Substitutions in a minibinder against a Saccharibacteria four helix bundle protein

The target is a four helix bundle protein from unclassified Candidatus Saccharibacteria.

Target sequence: MTGKIQNFTQLDAWRQSHELVLEVFRHCKKMPQYDSLKQQMERSALSITSNIAEGFGRQSFQDKKHFYIIARGSGYELLNQLIVAKDTGRLGEEEFDKLTQFSLDSTRLIHGLIRSLVKNDNTNS

Starting binder sequence: MSEEEEIERAIEEYEEAAREFVEHFAERRRRGDELDDDELYNFNEEQKRLDRRVERAARRFRRLVEEIDEEAAEKLFEVLAERVRRYRRRQ

In silico complex, binder last:
Amino acid sequence: MTGKIQNFTQLDAWRQSHELVLEVFRHCKKMPQYDSLKQQMERSALSITSNIAEGFGRQSFQDKKHFYIIARGSGYELLNQLIVAKDTGRLGEEEFDKLTQFSLDSTRLIHGLIRSLVKNDNTNS
Amino acid sequence: MSEEEEIERAIEEYEEAAREFVEHFAERRRRGDELDDDELYNFNEEQKRLDRRVERAARRFRRLVEEIDEEAAEKLFEVLAERVRRYRRRQ
């Protein structure tokens, strides 16, 4: 029983994504409130952690996979938004490097989470 | 058209929409004090149109990414990672 993951905050994918969320929000505080890219970045970032948490709480592997796929899609969306933010002068070089590294790491870990579910499907999928 | 081609087009549409928005926003900033009330109204309406275009591109990208299989998802990840690396090298 020791060493088992008992809540979503113990998942590496969630932890990395949470750090990404904090950094996205810190950056977005500097952007104008009505900037549509700000709102999209904030929504995409929160969608990542929210869907990892939701998937963790589901019992069936199919339900878990569904939410983790949504989380991964939000990760891809945020990564694209970071590139756009850089191109549009909303994001400096240092913040771009940091945020994209966090985003790449988050997305890679979510990929691993989804792959682990496919291997462990008890329906002999 | 393949799912990969649809995703690449969605990325391009997203980037085009955002680029247009930035160019419009920059033009408004350059002319800020010189715009009369009618010109300000027209700039604001165009900004709303461009915001909606960016939002539509974002929604399309999200839907496509949620529908692709695992092989396409891994390829997309590598495409996006390569775009990030290109931007880093240009700095």
């Amino acid at each position: 029983m020791t060493g088992k993951i008992q809540n979503f905050t113990q998942l590496d994918a969630w932890r990395q994504s949470h750090e990404l969320v904090l950094e996205v929000f810190r950056h977005c505080k500097k952007m104008p409130q009505y900037d549509s890219l700000k709102q999209q970045m904030e929504r995409s970032a929160l969608s990542i952690t929210s869907n990892i948490a939701e998937g963790f709480g589901r019992q069936s592997f199919q339900d878990k996979k569904h939410f983790y796929i949504i989380a991964r899609g939000s990760g891809y969306e945020l990564l694209n938004q970071l590139i756009v933010a850089k191109d549009t002068g909303r994001l400096g070089e240092e913040e771009f490097d940091k945020l994209t590294q966090f985003s790449l790491d988050s997305t890679r870990l979510i990929h691993g989470l989804i792959r682990s579910l496919v291997k462990n499907d008890n329906t002999n999928s | 058209m393949s799912e990969e081609e649809e995703i690449e087009r969605a990325i391009e549409e997203y980037e085009e929409a955002a680029r247009e928005f930035v160019e419009h926003f920059a033009e408004r900033r350059r002319r800020g004090d010189e715009l009369d009330d009618d010109e300000l109204y027209n700039f604001n309406e165009e900004q709303k149109r461009l915001d909606r275009r960016v939002e539509r591109a974002a929604r399309r990208f999200r839907r496509l990414v949620e529908e692709i299989d695992e092989e396409a998802a891994e390829k997309l990840f590598e495409v996006l990672a390569e775009r990030v690396r290109r931007y880093r090298r240009r700095q």

All structures and effects on binding described here are computed predictions, not measurements.

1. Would the A58I/E70A variant be a stronger or a weaker binder than the starting design? Weaker, by the prediction. Binder Ala58, in helix 2, only grazes target Gln40 and Glu77, while binder Glu70, in helix 3, forms a salt bridge with target Arg72. The candidate cannot be placed reliably on the target, so its new contacts are unknown. Crowding by isoleucine or removal of the charge pair could each be responsible. The starting design remains the current lead.

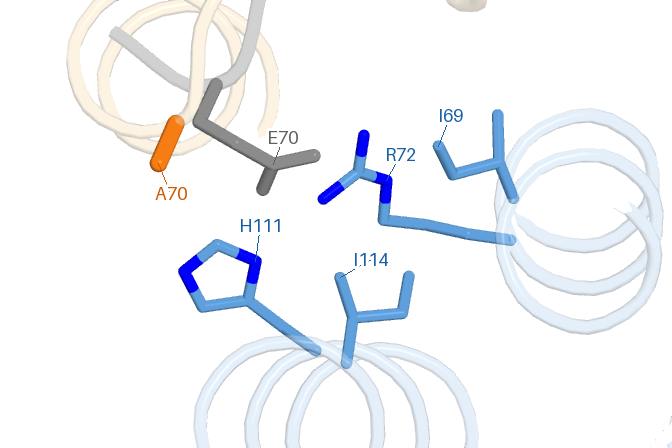
E70A near target Ile69, Arg72, His111 and Ile114, with the old side chain in gray, the new one in orange and target residues in blue. Here and below, any dashes link polar atoms that lie close in one sampled model; the description keeps to bonds found in a majority of the models.

2. Is Y87F positive, negative or null for predicted affinity? Null, most likely. Binder Tyr87, in helix 3, rests against target Ile83, Asp87 and Phe96 and hydrogen bonds to that aspartate. Phenylalanine keeps the packing but lacks the hydroxyl needed for the bond, which suggests that the bond contributes little. The substitution is not kept.

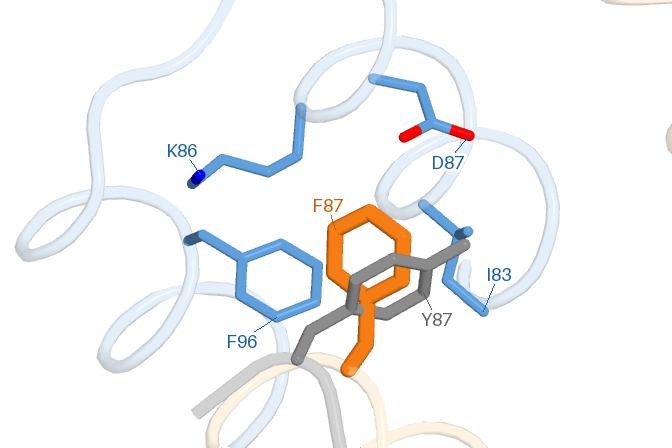
Y87F with target Ile83, Lys86, Asp87 and Phe96.

3. Does Q91H raise binding? It doesn't; predicted binding is about flat. Gln91 is the binder's terminal residue, just beyond helix 3, and lies against target Glu93. Histidine makes the same contact, so the two polar side chains appear interchangeable here. The current lead stands.

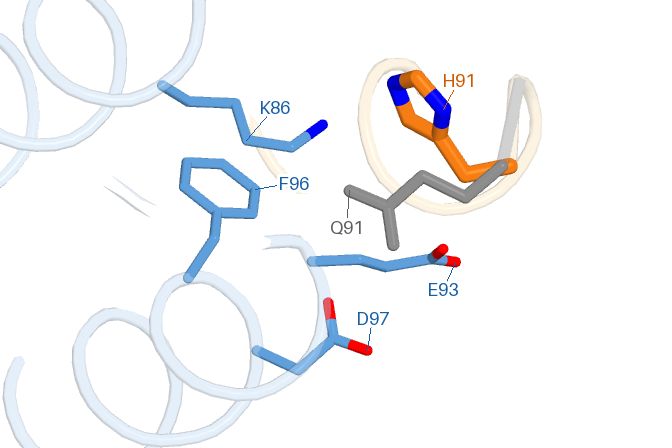
Q91H with target Lys86, Glu93, Phe96 and Asp97.

4. Would you expect R83E to help this binder engage the target? No, it is predicted to hinder engagement. Binder Arg83, in helix 3, makes only glancing contact with target Ile83, and the glutamate candidate yields no trustworthy arrangement of the complex. The contacts do not explain the loss, although reversing a charge could alter the binder's own stability or its longer-range attraction to the target. Arginine stays.

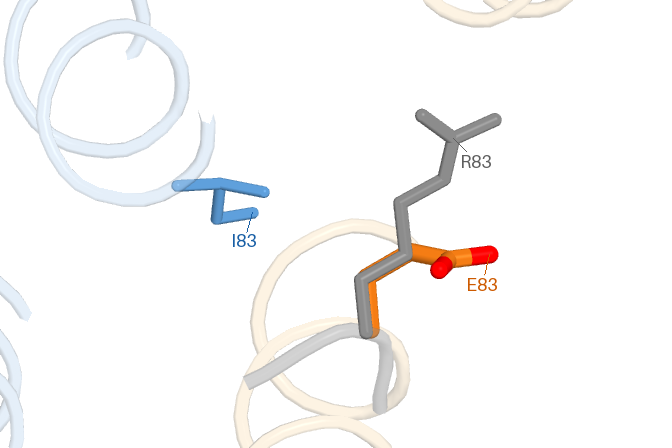
R83E beside target Ile83.

5. Does V65L/Q91R leave binding unchanged? Yes, modelled binding is about the same. Binder Val65, in helix 2, touches target Gly73 and Tyr76, whereas leucine touches only the tyrosine. At the binder's end, Arg91 stays against target Glu93 and adds salt bridges to it and to target Asp97. Either these exposed charge pairs are worth little or the leucine offsets them. Neither substitution is carried forward.

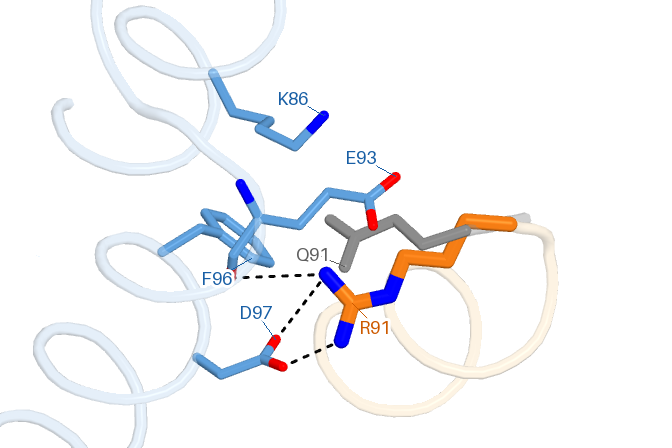
Q91R with target Lys86, Glu93, Phe96 and Asp97.

6. Would A58G/Q91R make a stronger or a weaker candidate? Neither; it seems equivalent in the prediction. Glycine at binder position 58 retains only a faint contact with target Glu77, and binder Arg91 again pairs with target Glu93 and Asp97. Glycine tends to destabilize helices and might mask a benefit, but similar results with different partners suggest that the arginine adds little. The starting design is still the current lead.

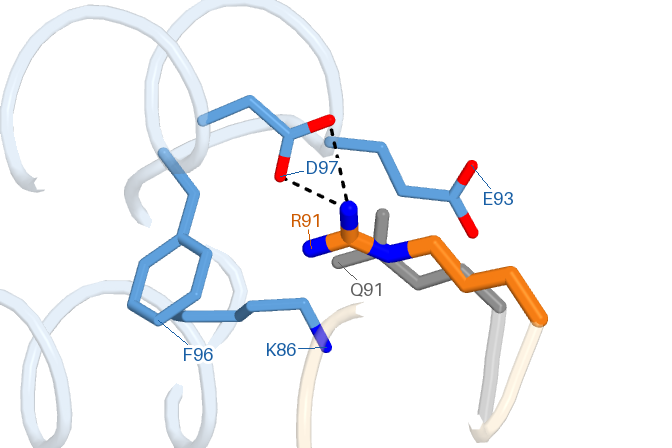
Q91R among target Lys86, Glu93, Phe96 and Asp97.

7. How would you rate E15Q for affinity: positive, negative or null? Positive, according to the prediction. Binder Glu15, in helix 1, only brushes target Asn80, Ile83 and Val84. Glutamine has a similar shape but is neutral and can donate as well as accept hydrogen bonds, and it forms one with target Asn80. This bond, perhaps helped by removing a charge beside nonpolar side chains, seems to outweigh the loss of the hydrogen bond from binder Tyr14 to target Gln81. The candidate becomes the current lead.

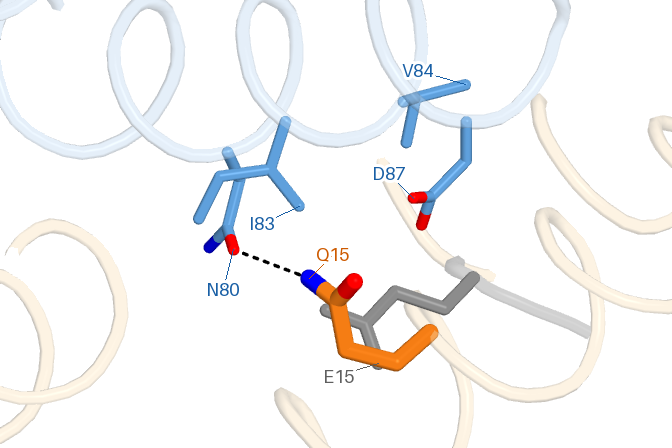
E15Q with target Asn80, Ile83, Val84 and Asp87.

8. Does Y87V raise binding? It does, and the predicted gain is large. Valine at binder position 87 gives up the tyrosine's contacts with target Ile83 and Asp87, keeps target Phe96 and picks up target Lys86. Next door, binder Arg88 now also leans on target Phe96, and farther away binder Tyr14 leaves target Val84, meets target Glu77 and regains its bond to target Gln81. Since removing only the hydroxyl made little difference, a plausible reading is that shedding the bulky ring lets the helices seat better. Y87V joins E15Q in the current lead.

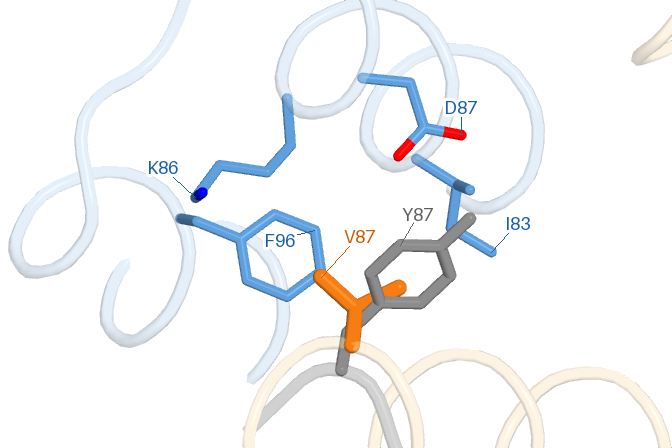
Y87V with target Ile83, Lys86, Asp87 and Phe96.

9. Would you expect V87L to help the binder engage the target? No, the computed effect is to hinder it. Leucine keeps target Phe96 and reaches target Ile83, but loses the valine's contact with target Lys86. Binder Gln91 also parts from that lysine and loses its hydrogen bond to target Asp97. Both side chains are hydrophobic, so the difference probably lies in shape, with the longer one disturbing the fit at the end of helix 3. Valine is retained.

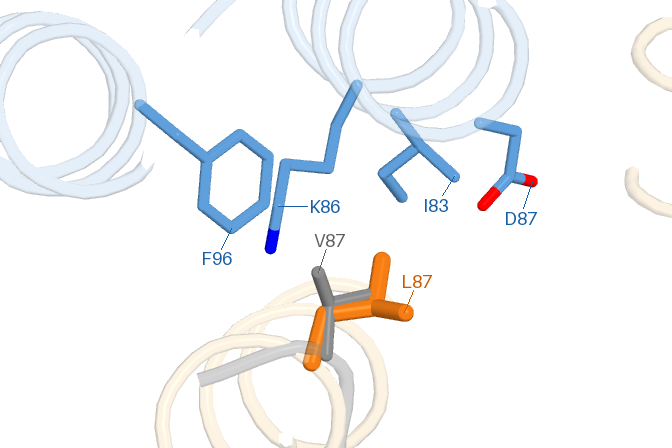
V87L with target Ile83, Lys86, Asp87 and Phe96.

10. Does F61Q leave binding unchanged? No, predicted binding goes down. Binder Phe61, in helix 2, lays its ring against target Tyr76 and Glu77. Glutamine trades this packing for a hydrogen bond to target Asn80, and binder Tyr14 gains one to target Gln40. The new bonds apparently cannot replace the broad nonpolar surface of the ring, and the current lead keeps its phenylalanine.

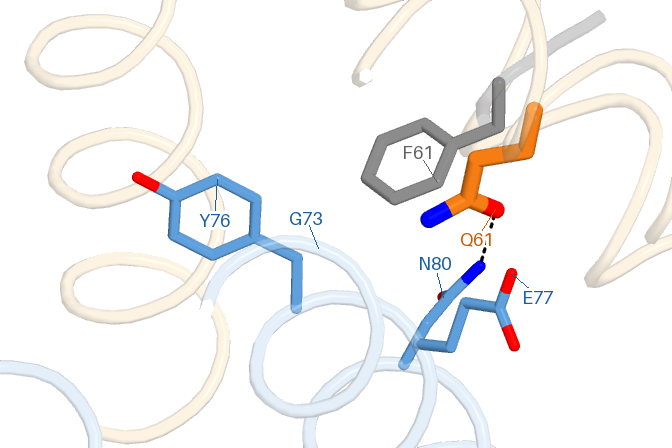
F61Q with target Gly73, Tyr76, Glu77 and Asn80.

11. Would the F77T variant be a stronger or a weaker binder? Neither; it is modelled as roughly equivalent. Binder Phe77, in helix 3, spans target Tyr76, Leu104, Thr107, Arg108 and His111. The much smaller threonine keeps target Thr107 and hydrogen bonds to target Tyr76. Elsewhere some contacts are lost, while binder Arg62, Glu66 and Glu70 settle against target Gly73, Ile69 and Ile114, respectively. These gains may compensate for the ring, so a well-connected residue need not be irreplaceable. The substitution is not adopted.

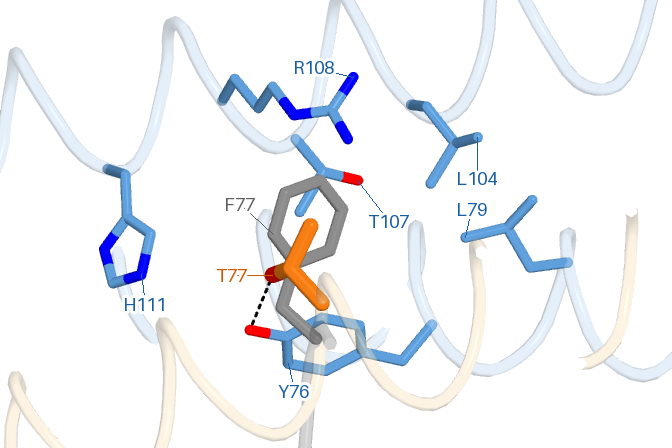
F77T with target Tyr76, Leu79, Leu104, Thr107, Arg108 and His111.

12. Is R88T/R90N positive, negative or null for computed affinity? Negative, most likely. Near the end of helix 3, binder Arg88 touches target Phe96, forms a salt bridge with target Asp97, and hydrogen bonds to that residue's backbone and to target Thr100. Threonine manages only a hydrogen bond to the aspartate. Binder Arg90 pairs with target Asp87, whereas asparagine finds no lasting partner, and binder Gln91 loses its bond to target Asp97 as well. This acidic patch seems to suit long, positive side chains, though the cost cannot be divided between the substitutions. Both arginines stay.

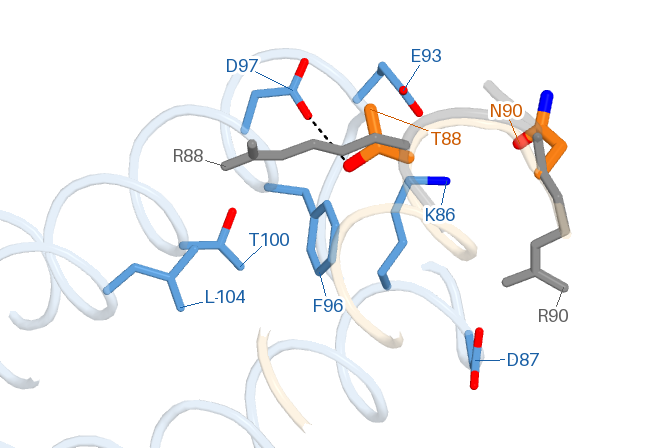
R88T/R90N with target residues including Asp87, Phe96, Asp97 and Thr100.

13. Does A73K raise binding? It doesn't; it lowers predicted binding. Binder Ala73, in helix 3, hydrogen bonds through its backbone to target Tyr76. Lysine preserves that bond but presses against target Arg72, bringing positive charges together, and binder Phe77 loses touch with target His111. Repulsion and added bulk could both contribute. The current lead is unchanged.

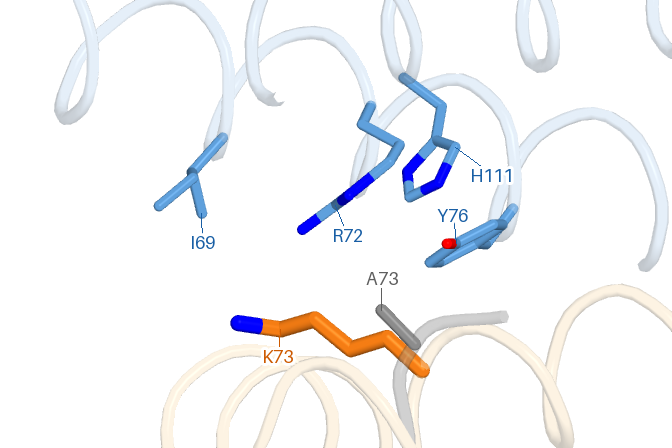
A73K with target Ile69, Arg72, Tyr76 and His111.

14. Would you expect L76E to help the binder engage the target? No, it is expected to get in the way. Binder Leu76, in helix 3, sits against the ring of target Tyr76. Glutamate holds no consistent contact with the target, and binder Leu80, a turn along the helix, comes away from target Leu79. A charged group that prefers water is probably a poor match for this nonpolar patch, and the leucine is kept.

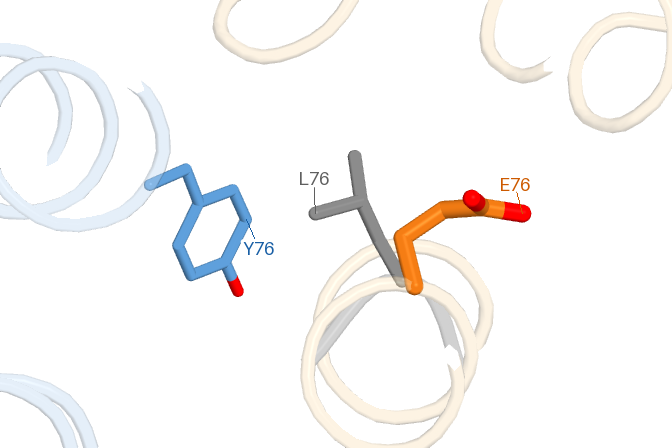
L76E beside target Tyr76.

15. Does F61H leave binding unchanged? No, modelled binding falls. Histidine at binder position 61 still meets target Tyr76 but loses the phenylalanine's contact with target Glu77, and binder Tyr14 also slips off that glutamate. Taken with F61Q, this suggests that a ring alone is insufficient and that the site prefers the larger, less polar face of phenylalanine. The candidate is set aside.

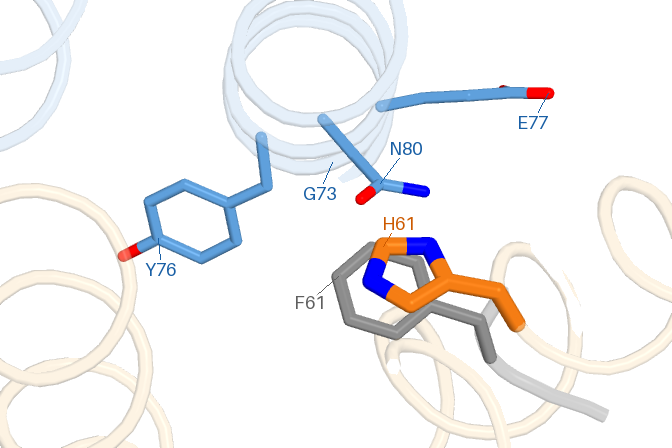
F61H with target Gly73, Tyr76, Glu77 and Asn80.

16. Would A73T make a stronger or a weaker candidate? Weaker, the prediction suggests. Threonine at binder position 73 touches target Arg72 and Tyr76, but the backbone hydrogen bond to the tyrosine disappears, and binder Phe77 again loses target His111. Because threonine is neutral, charge repulsion cannot be the whole story at this position. More likely there is little room for anything larger than alanine, which the current lead retains.

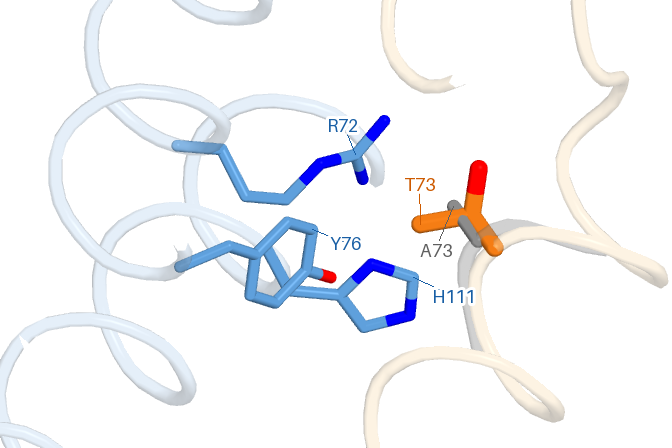
A73T with target Arg72, Tyr76 and His111.

17. How does A18L/R29H rate for affinity: positive, negative or null? Positive, as computed. Both positions lie in binder helix 1. Binder Ala18 touches target Val84, and leucine extends that contact to target Gln81. Binder Arg29 hardly reaches target Pro32, whereas histidine rests against Tyr34 in a target loop. Filling spare space with a nonpolar side chain and setting a ring against a tyrosine could each help, and neither is tested alone. Both substitutions enter the current lead.

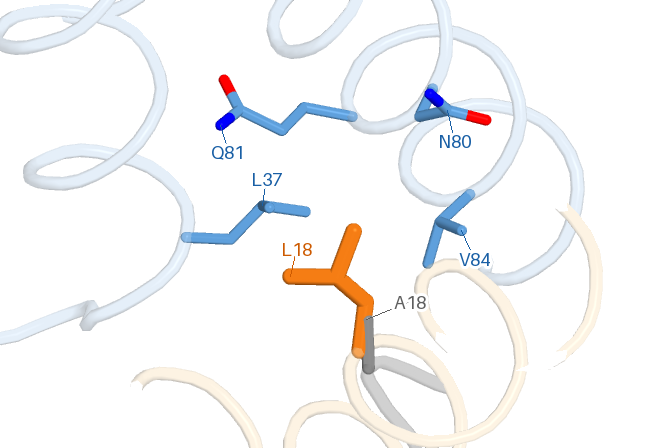
A18L with target Leu37, Asn80, Gln81 and Val84.

18. Does A73Y/Q91R raise binding? It doesn't; predicted binding drops. Tyrosine at binder position 73 contacts target Arg72, Tyr76 and His111 but lacks the alanine's backbone bond. Binder Glu74 loses its salt bridge to target Arg115, and binder Phe77 loses target Thr107 and His111. Binder Arg91 pairs with target Glu93 and Asp97 while giving up the glutamine's contact with target Lys86. Since earlier candidates containing Q91R were about neutral, displacement of neighbors by the tyrosine is the likelier cause, though it is not isolated. Neither substitution is kept.

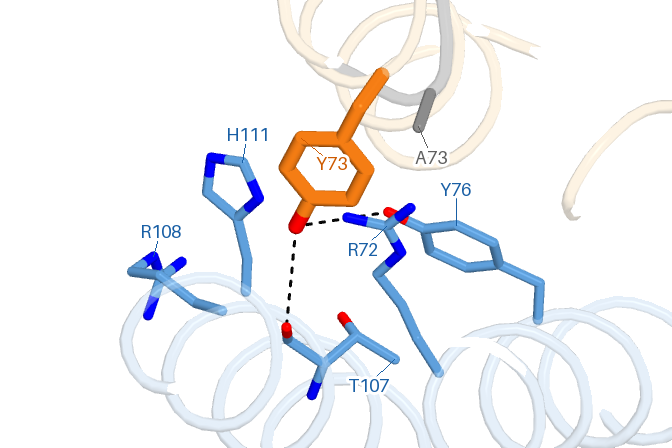
A73Y with target Arg72, Tyr76, Thr107, Arg108 and His111.

19. Would you expect Q47L/A73Y to help the binder engage the target? No, engagement is predicted to suffer. Binder position 47, in helix 2, has no persistent target contact as either glutamine or leucine. Binder Tyr73 lies against target Arg72, Tyr76 and His111, and hydrogen bonds to target Tyr76 and the backbone of target Thr107. Yet binder Glu74 again loses target Arg115, and binder Val22 and Phe25 separate from target Arg90 and Asp35, respectively. An effect of Q47L cannot be excluded, but the result fits the idea that bulk at position 73 disrupts more than it adds. The current lead stands.

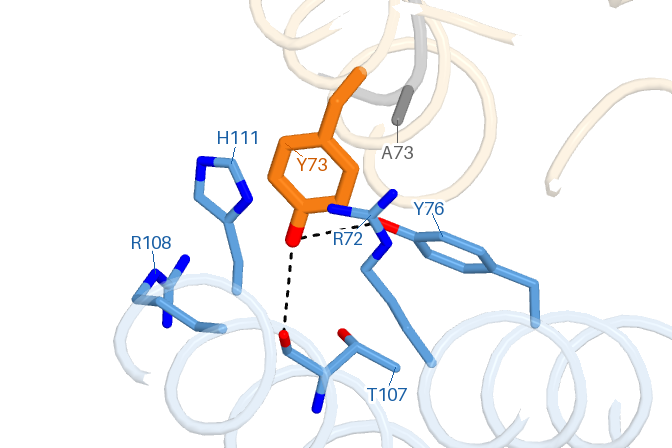
A73Y among target Arg72, Tyr76, Thr107, Arg108 and His111.

The best design overall carries E15Q/A18L/R29H/Y87V. Its interface is modelled with confidence, and it is predicted to bind far better than the starting design.

Final binder sequence: MSEEEEIERAIEEYQEALREFVEHFAERHRRGDELDDDELYNFNEEQKRLDRRVERAARRFRRLVEEIDEEAAEKLFEVLAERVRRVRRRQ

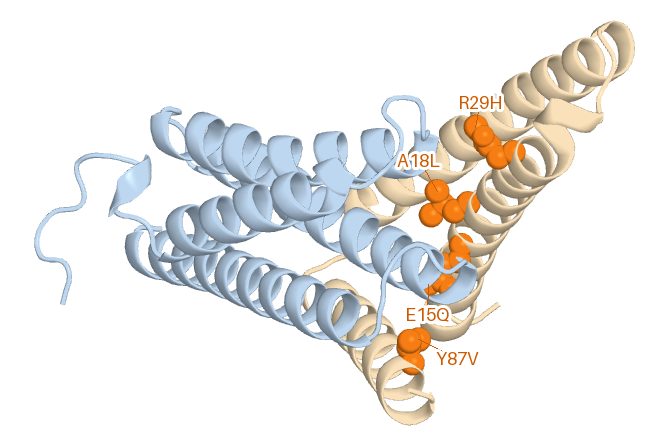
The whole final complex, with the target in pale blue, the binder in pale orange and the side chains that differ from the start as orange spheres.

Around target Tyr76, the predictions favor a close nonpolar fit, supplied by binder Phe61, Val65, Leu76 and Leu80. Polar replacements at position 61 and a charge at position 76 fare worse, although the neighboring binder Phe77 can give way to threonine at little apparent cost. Binder position 73 does best as alanine, with its backbone bonded to target Tyr76; every candidate with a larger residue there is predicted to be weaker.

Near target Phe96, the predictions favor compact, hydrophobic valine at binder position 87 over leucine or an aromatic ring, the choice behind the largest gain. They also favor keeping binder Arg88 and Arg90 opposite target Asp97 and Asp87. Along helix 1, they prefer neutral glutamine at position 15, bonded to target Asn80, and the combination of Leu18 against target Gln81 and Val84 with His29 against target Tyr34.

The predictions argue against reversing the charge of binder Arg83, and against combining isoleucine at position 58 with loss of the salt bridge from binder Glu70 to target Arg72. Extra salt bridges from the binder's terminal residue bring no evident benefit. On this target, a side chain that fits without displacing its neighbors appears to matter more than one that simply adds contacts.